Designing an antibody against a sulfur carrier protein

A glycine forms the very tip of the molybdopterin synthase sulfur carrier subunit from Alphaproteobacteria, and its tail is part of the site this antibody Fv covers. All structures and binding effects here are computed, so experiments might show otherwise.

Target: MNLKYFAWIAEIIDKREESLEIPSGIETIGQLIDYLSSIDEAYKKAFEKRKSIKFAVNRVLVNENELISKADEVAFFPPMTGG

Starting binder: VH: QVQLVQSGAEVKKPGASVKVSCKASGYLEPVGTYNWVRQAPGQGLEWMGLIPPANDDTNYAQKLQGRVTMTTDTSTSTAYMELRSLRSDDTAVYYCARDEVLREEIYWGQGTLVTVSS VL: DIQMTQSPSSLSASVGDRVTITCKASQNIYRDLGWYQQKPGKAPKRLIYSGSTLSSGVPSRFSGSGSGTEFTLTISNLQPEDFATYYCQQTYSSDNTFGQGTKLEIK

Predicted starting complex, target first:
């Protein structure tokens, strides 16, 4: 799965993108966020403002209930790009 | 690229409403966000609010809560900003801007002068 | 809400100079700050986003730095086309805010 981070999210995570192997049983954006938050403090800090974060799967705007697959590109971004 | 064309200048009396349109053309990402920014004569920029076109999850500046409504029509790629109960200090140039977040680019309309006078 | 305090409110400089404009946030905004240039009668143009990233087509003589609460726009080798008003904007909170602006005038 390809993950992309924008603006202050990328700053806190200290990455703009990564390829990550996602455990089986993680099927939604919401579950992905919970998983990422559990494995590193940087993700946990970034996702503390989760309600201020927008999501896209393969460049299409989605909500936390959107189903994801290991081949997807998932982007995390604020409503406006840092100014 | 993306072009934003706003509706023409308007003259209004105090207590009236104004609705400014902003039509986008070109290649638009589904995740783009419209912002509205105004500038009174000789003054700085004031952010008014934003609306995502696919989500309608608006955020308004606190000082404008209750007087402003932002909407989109995705079938025409047009954003709207309505300001109600106009006062003379609402006289400003009103700009729309579209933030194409995944391209990290922002596009601006030409501005719409709204004059509020008796 | 988050207040953005910009300084100086105006400054005069000559072509070739190096100038610095600062912006202070009333609370941590990480790097969720942009810098805008505006010339009379025109829409603003974004120069810098995410605190330090140059927008496409912006000359490298513009640079942004800072994070947290204090941010700096630096213009090196000032050119005639750089005389304008500059604004910072935070987009961290749901109630975005601009600084008051800095008018850069030719000396």
């Amino acid at each position: 799965m390809n993950l992309k981070y924008f603006a202050w999210i990328a700053e806190i995570i200290d990455k703009r993108e990564e390829s990550l192997e996602i455990p089986s049983g993680i099927e939604t954006i919401g579950q992905l966020i919970d998983y990422l938050s559990s494995i590193d403090e940087a993700y946990k800090k970034a996702f503390e403002k989760r309600k201020s974060i927008k999501f896209a799967v393969n460049r299409v705007l989605v909500n936390e209930n959107e189903l994801i697959s290991k081949a997807d590109e998932v982007a995390f971004f604020p409503p406006m790009t840092g100014g | 690229q993306v072009q934003l064309v706003q509706s023409g200048a308007e003259v209004k009396k105090p207590g009236a409403s104004v609705k400014v349109s902003c039509k986008a053309s070109g290649y638009l990402e589904p995740v783009g966000t419209y912002n509205w920014v105004r500038q009174a004569p000789g003054q700085g920029l004031e952010w008014m609010g934003l609306i995502p076109p696919a989500n309608d999850d608006t955020n308004y500046a606190q000082k404008l809560q209750g007087r402003v409504t932002m909407t989109t029509d995705t079938s025409t790629s047009t954003a709207y900003m309505e300001l109600r109960s106009l006062r003379s200090d609402d006289t400003a140039v009103y700009y729309c801007a579209r933030d194409e977040v995944l391209r990290e680019e922002i596009y601006w309309g030409q501005g719409t002068l709204v004059t509020v006078s008796s | 809400d988050i207040q953005m305090t910009q300084s100086p409110s105006s400054l005069s400089a000559s072509v070739g100079d190096r100038v610095t404009i600062t912006c202070k946030a009333s609370q941590n905004i990480y790097r969720d700050l942009g810098w805008y240039q505006q010339k009379p009668g025109k829409a603003p143009k974004r120069l810098i986003y995410s605190g330090s990233t140059l927008s496409s087509g912006v000359p490298s003589r513009f640079s942004g730095s800072g994070s947290g609460t204090e941010f700096t726009l630096t213009i090196s080798n000032l050119q005639p086309e750089d005389f304008a008003t500059y604004y910072c904007q935070q987009t961290y909170s749901s109630d975005n805010t601009f600084g008051q602006g800095t008018k850069l005038e030719i000396k």

Numbering is sequential along each chain. Binder residues carry VH or VL; all others are the target's. Each candidate is compared with the reference, the best design so far, and only improvements are kept.

1. With VL Y92Q, would the binder hold the target more firmly? Prediction: No, about as firmly as before. The tyrosine rests against W8 and K49, and its backbone hydrogen-bonds to K49. Glutamine makes no lasting contact, which suggests these interactions are dispensable here.

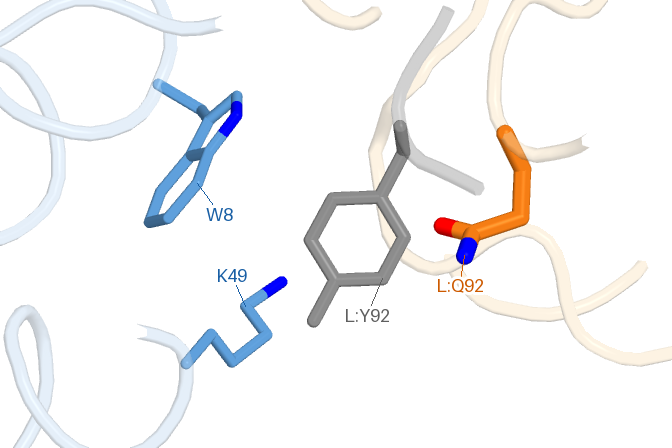
VL Y92Q beside W8 and K49, with the old side chain gray, the new one orange and target residues blue. Only one of the repeated predictions is pictured each time, with dashes for its possible hydrogen bonds; the text goes by what most predictions agree on, which may be fewer bonds.

2. Do VH D99Y and VL D32Y reduce affinity? Prediction: Yes, sharply. In the reference, VH D99 touches M80 and hydrogen-bonds to T81, while VL D32 contacts G82 and hydrogen-bonds to W8. The candidate cannot be placed reliably. The rings may crowd the tail, but either mutation could be responsible.

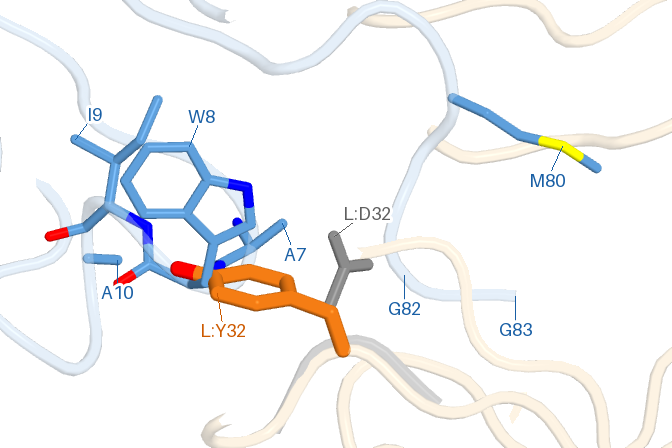
VL D32Y laid onto the reference pose, near W8, M80, G82 and G83.

3. Do VH N55L and VH E104L tighten or loosen the complex? Prediction: Neither; binding is about the same. VH L55 packs against L61 and V62, where asparagine only grazes L61. VH L104 gives up F6 packing and a salt bridge to R16, so gains and losses may cancel.

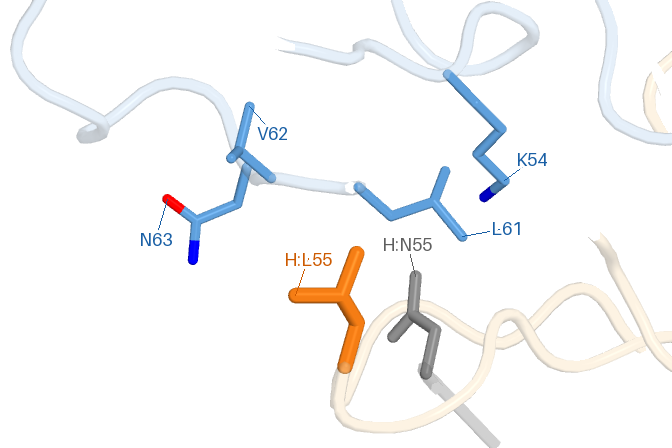
VH N55L near K54, L61, V62 and N63.

4. With VH L102V and VL L33Q, would the binder hold on more firmly? Prediction: No, less firmly. VH L102 spans F6, R59 and F77, whereas the shorter valine reaches only F6. VL residue 33 skims G82 and G83 either way, making lost packing the likelier cause.

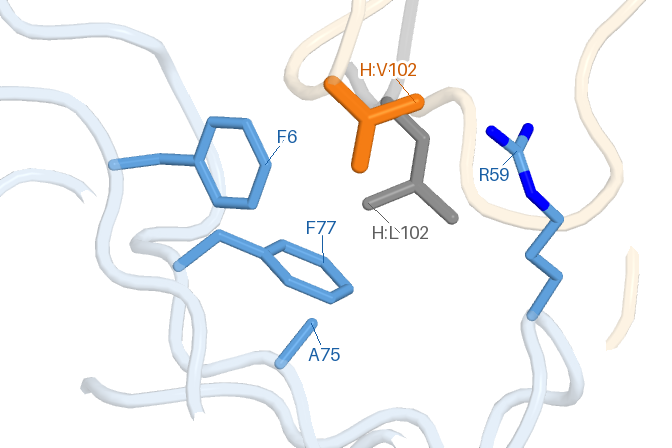
VH L102V near F6, R59, A75 and F77.

5. Do VL Y30N and VL N96Y reduce affinity? Prediction: No, they leave it roughly as is. VL N30 loses the tyrosine's contact with I12, while VL Y96 settles against M80, which the asparagine hardly reaches. One change may offset the other.

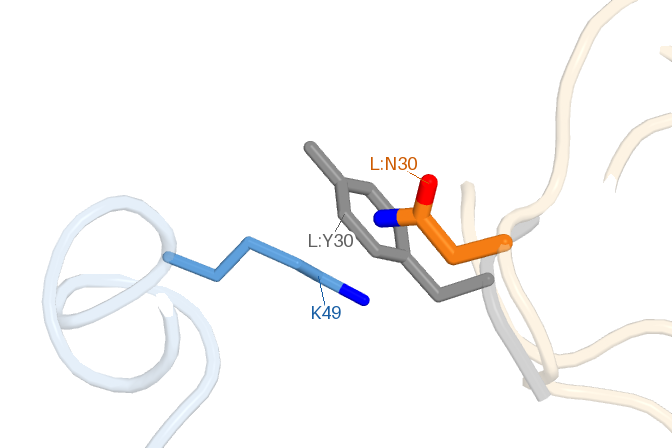
VL Y30N near K49, with the old binder laid onto the new pose.

6. Do VH P52Y and VH V101I tighten or loosen the complex? Prediction: They tighten it. VH Y52 lies against L61 and P79, where proline has no stable contact, and VH I101 keeps the valine's contact with F77. Added nonpolar packing probably helps, though neither mutation is tested alone. Both enter the reference.

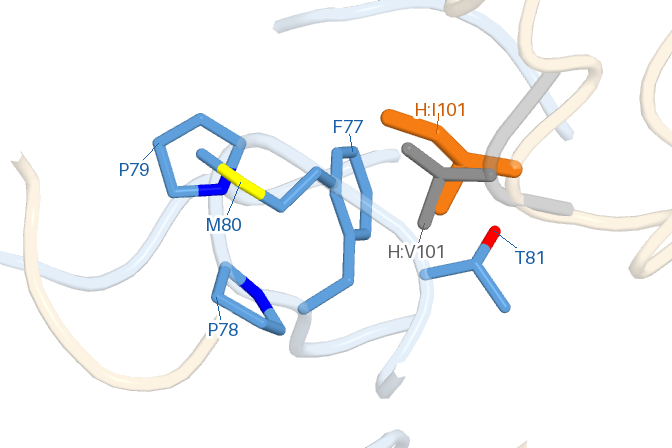
VH V101I beside the target stretch from F77 to T81.

7. With VH L102D and VL L33R, would the grip be firmer? Prediction: No, far weaker. No dependable bound arrangement emerges. Aspartate puts a charge where VH L102 meets F6 and F77, and arginine adds charge and length near G82 and G83. Either could be disruptive.

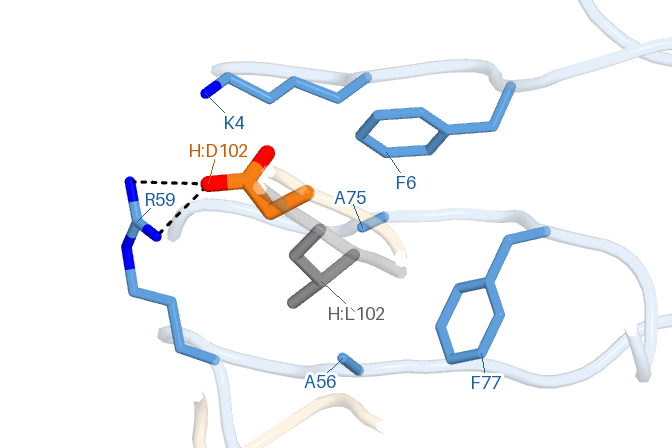
VH L102D near F6, A56, R59 and F77.

8. Does VL S50H reduce affinity? Prediction: No, it stays much the same. Serine hydrogen-bonds to the G82 backbone, while histidine leans on A7 instead, apparently an even trade.

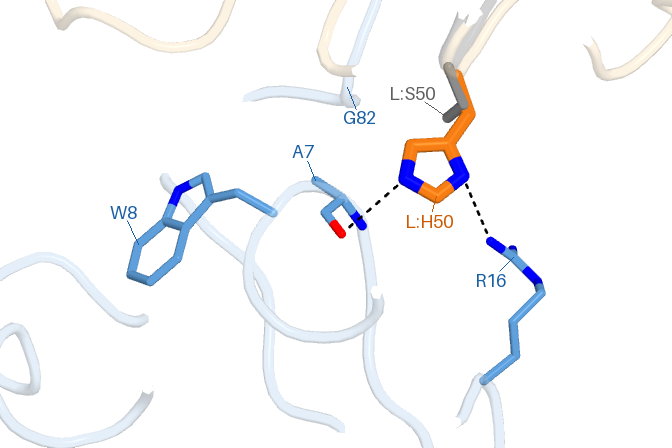
VL S50H near A7, W8, R16 and G82.

9. Do VH A54K and VL Y30K tighten or loosen the complex? Prediction: They loosen it greatly. In the reference, VH A54 touches L61, and VL Y30 covers W8, E11 and I12. The candidate has no trustworthy pose. Charged lysines plausibly suit these largely nonpolar contacts poorly, though their separate effects are unknown.

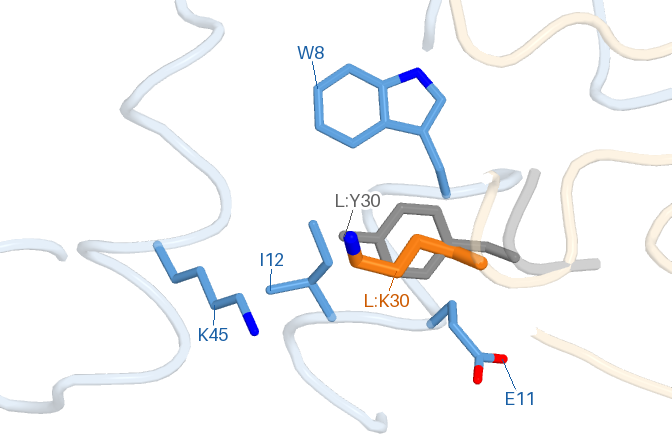
VL Y30K near W8, E11, I12 and K45.

10. With VL Y30R and VL R31N, would the binder hold on more firmly? Prediction: No, less firmly. VL R30 keeps contact with W8 but loses E11 and I12, and brings positive charge near K49. VL N31 touches W8 and replaces the E11 salt bridge with a hydrogen bond. Poorer charge matching may explain the decline.

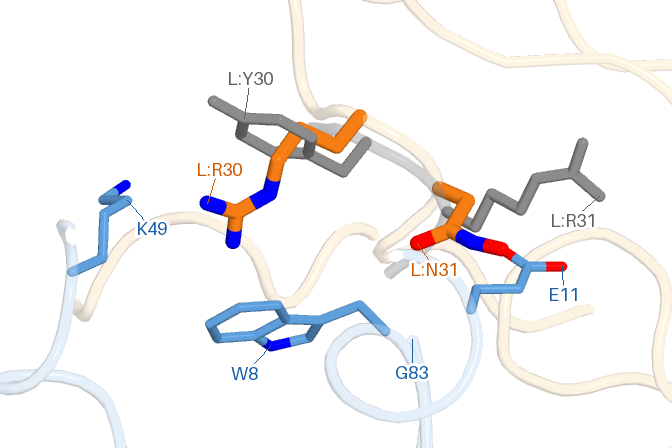
VL Y30R and VL R31N near W8, E11 and K49, with the old binder laid onto the new pose.

11. Does VH N55D reduce affinity? Prediction: No, it raises it greatly. Aspartate preserves the asparagine's packing against L61 and adds a salt bridge to K54. The side chains are nearly the same shape, so charge is the likely cause, perhaps aided by new contacts elsewhere, including VH Y52 with F77. This candidate becomes the reference.

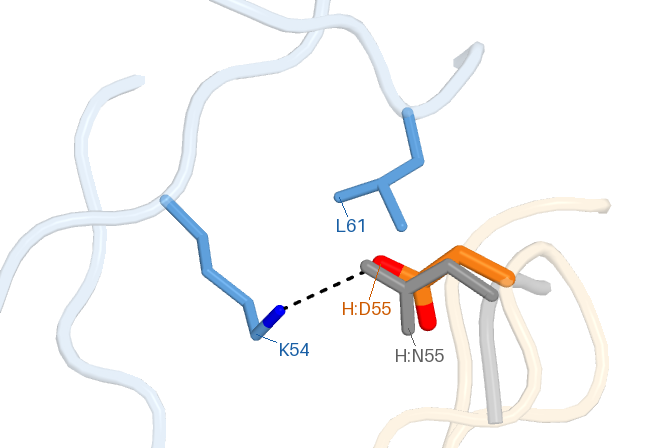
VH N55D beside K54 and L61.

12. Does VL D32S tighten or loosen the complex? Prediction: It loosens it severely. Aspartate fits against A7 and W8 and hydrogen-bonds to the W8 backbone. Serine only brushes W8 and seems too short to replace that anchor.

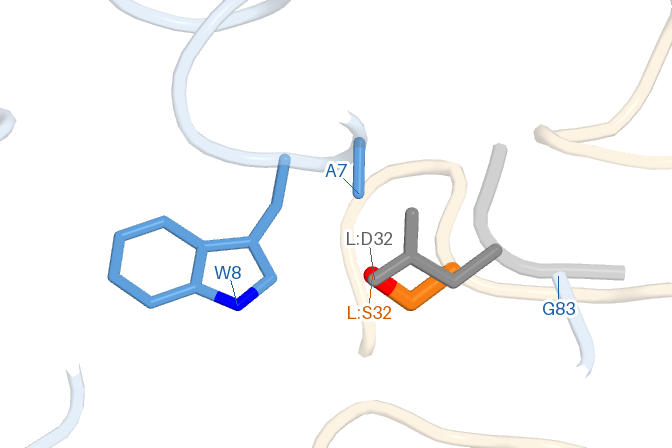
VL D32S near A7, W8 and G83.

13. With VH V31T, would the binder hold on more firmly? Prediction: No, less firmly. Valine nestles among V60, L61 and F77, and threonine retains only the last two. Its hydroxyl, replacing a methyl group, is probably a poor match for this greasy patch.

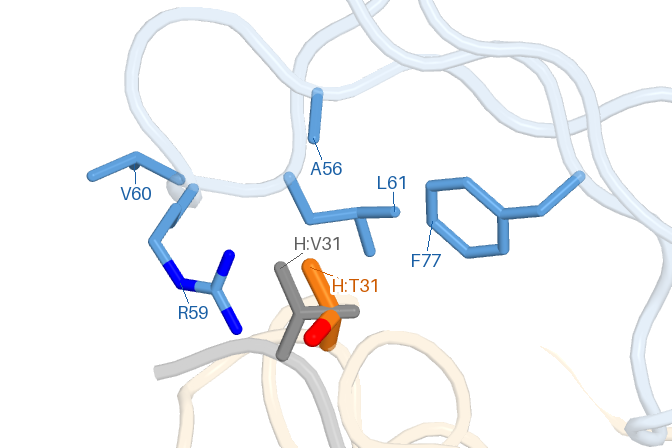
VH V31T near V60, L61 and F77.

14. Do VH D99N and VL N96S reduce affinity? Prediction: No, they raise it. VH N99 keeps a hydrogen bond to T81 but loses one to the G82 backbone, while VL S96 turns a glancing M80 contact into packing. A closer fit or less buried charge could explain the gain; the pair leaves this unresolved. Both join the reference.

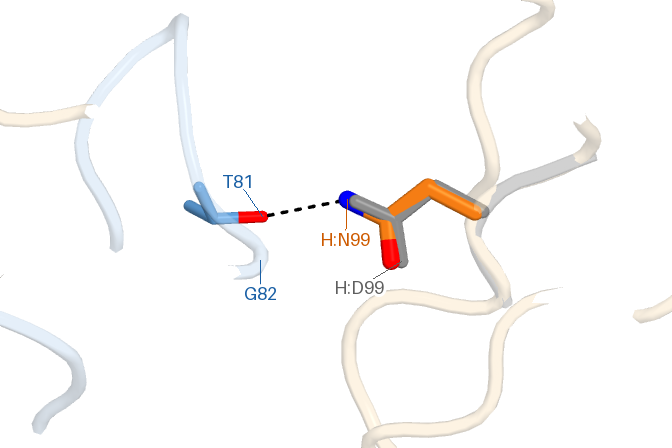
VH D99N beside T81 and G82.

15. Do VH Y52M and VL R31K tighten or loosen the complex? Prediction: Neither, to any clear degree. Methionine retains K54 and P79, trades F77 for L61 and loses the hydrogen bond to the P79 backbone. Lysine touches E11 as arginine does. Both appear to be adequate substitutes.

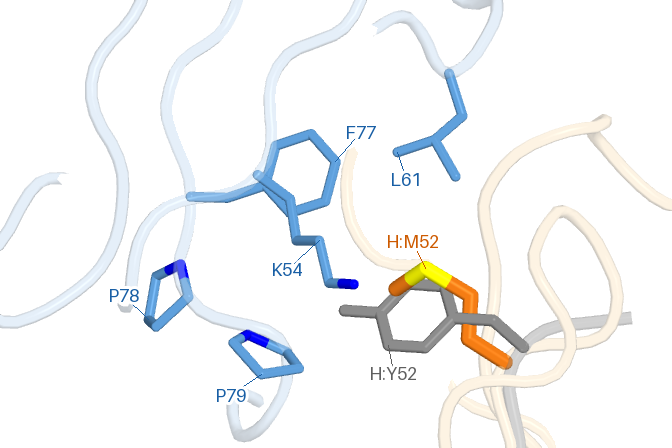
VH Y52M near K54, L61, F77 and P79.

16. With VH R103E, would the grip be firmer? Prediction: No, about as firm as before. Arginine scarcely meets R59, whereas glutamate forms a salt bridge with it. The contacts do not explain why this brings no gain.

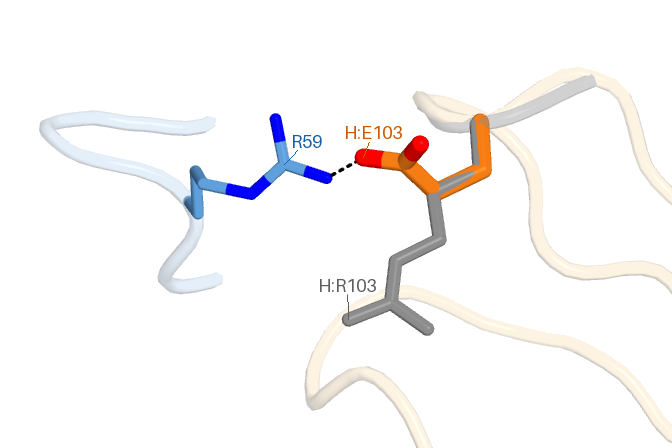
VH R103E beside R59.

The best design is candidate 14, carrying VH P52Y, VH N55D, VH D99N, VH V101I and VL N96S. It is predicted to bind far better than the starting binder, with a confidently modelled interface.

Final binder: VH: QVQLVQSGAEVKKPGASVKVSCKASGYLEPVGTYNWVRQAPGQGLEWMGLIYPADDDTNYAQKLQGRVTMTTDTSTSTAYMELRSLRSDDTAVYYCARNEILREEIYWGQGTLVTVSS VL: DIQMTQSPSSLSASVGDRVTITCKASQNIYRDLGWYQQKPGKAPKRLIYSGSTLSSGVPSRFSGSGSGTEFTLTISNLQPEDFATYYCQQTYSSDSTFGQGTKLEIK

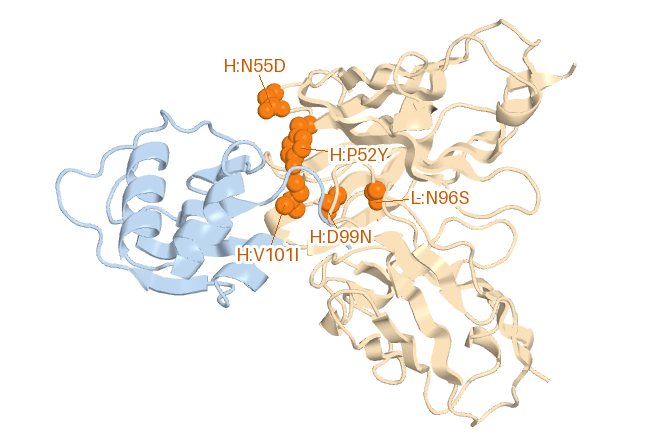
The final complex, with the target pale blue, the binder pale orange and side chains that differ from the start as orange spheres.

What does this target want? The predictions favor nonpolar cover over F6, V60, L61, F77 and P79: valine at VH 31, probably leucine at VH 102, isoleucine at VH 101, and tyrosine or methionine at VH 52. Around that patch, acidic residues meet basic ones. Aspartate at VH 55, facing K54, gives the clearest gain, while VH D57, VH E29 and VH E104 pair with K54, R59 and R16, respectively.

Near W8, the predictions favor keeping aspartate at VL 32. Along the tail, they favor small, neutral polar side chains, with VH N99 and VL S96 together meeting T81 and M80, and backbone hydrogen bonds holding G83.

They argue against shortening VL D32 or making VH 31 polar. Paired mutations also caution, less conclusively, against charge at VH 54, VH 102 or VL 33, positive charge at VL 30, and bulky rings at VH 99 or VL 32.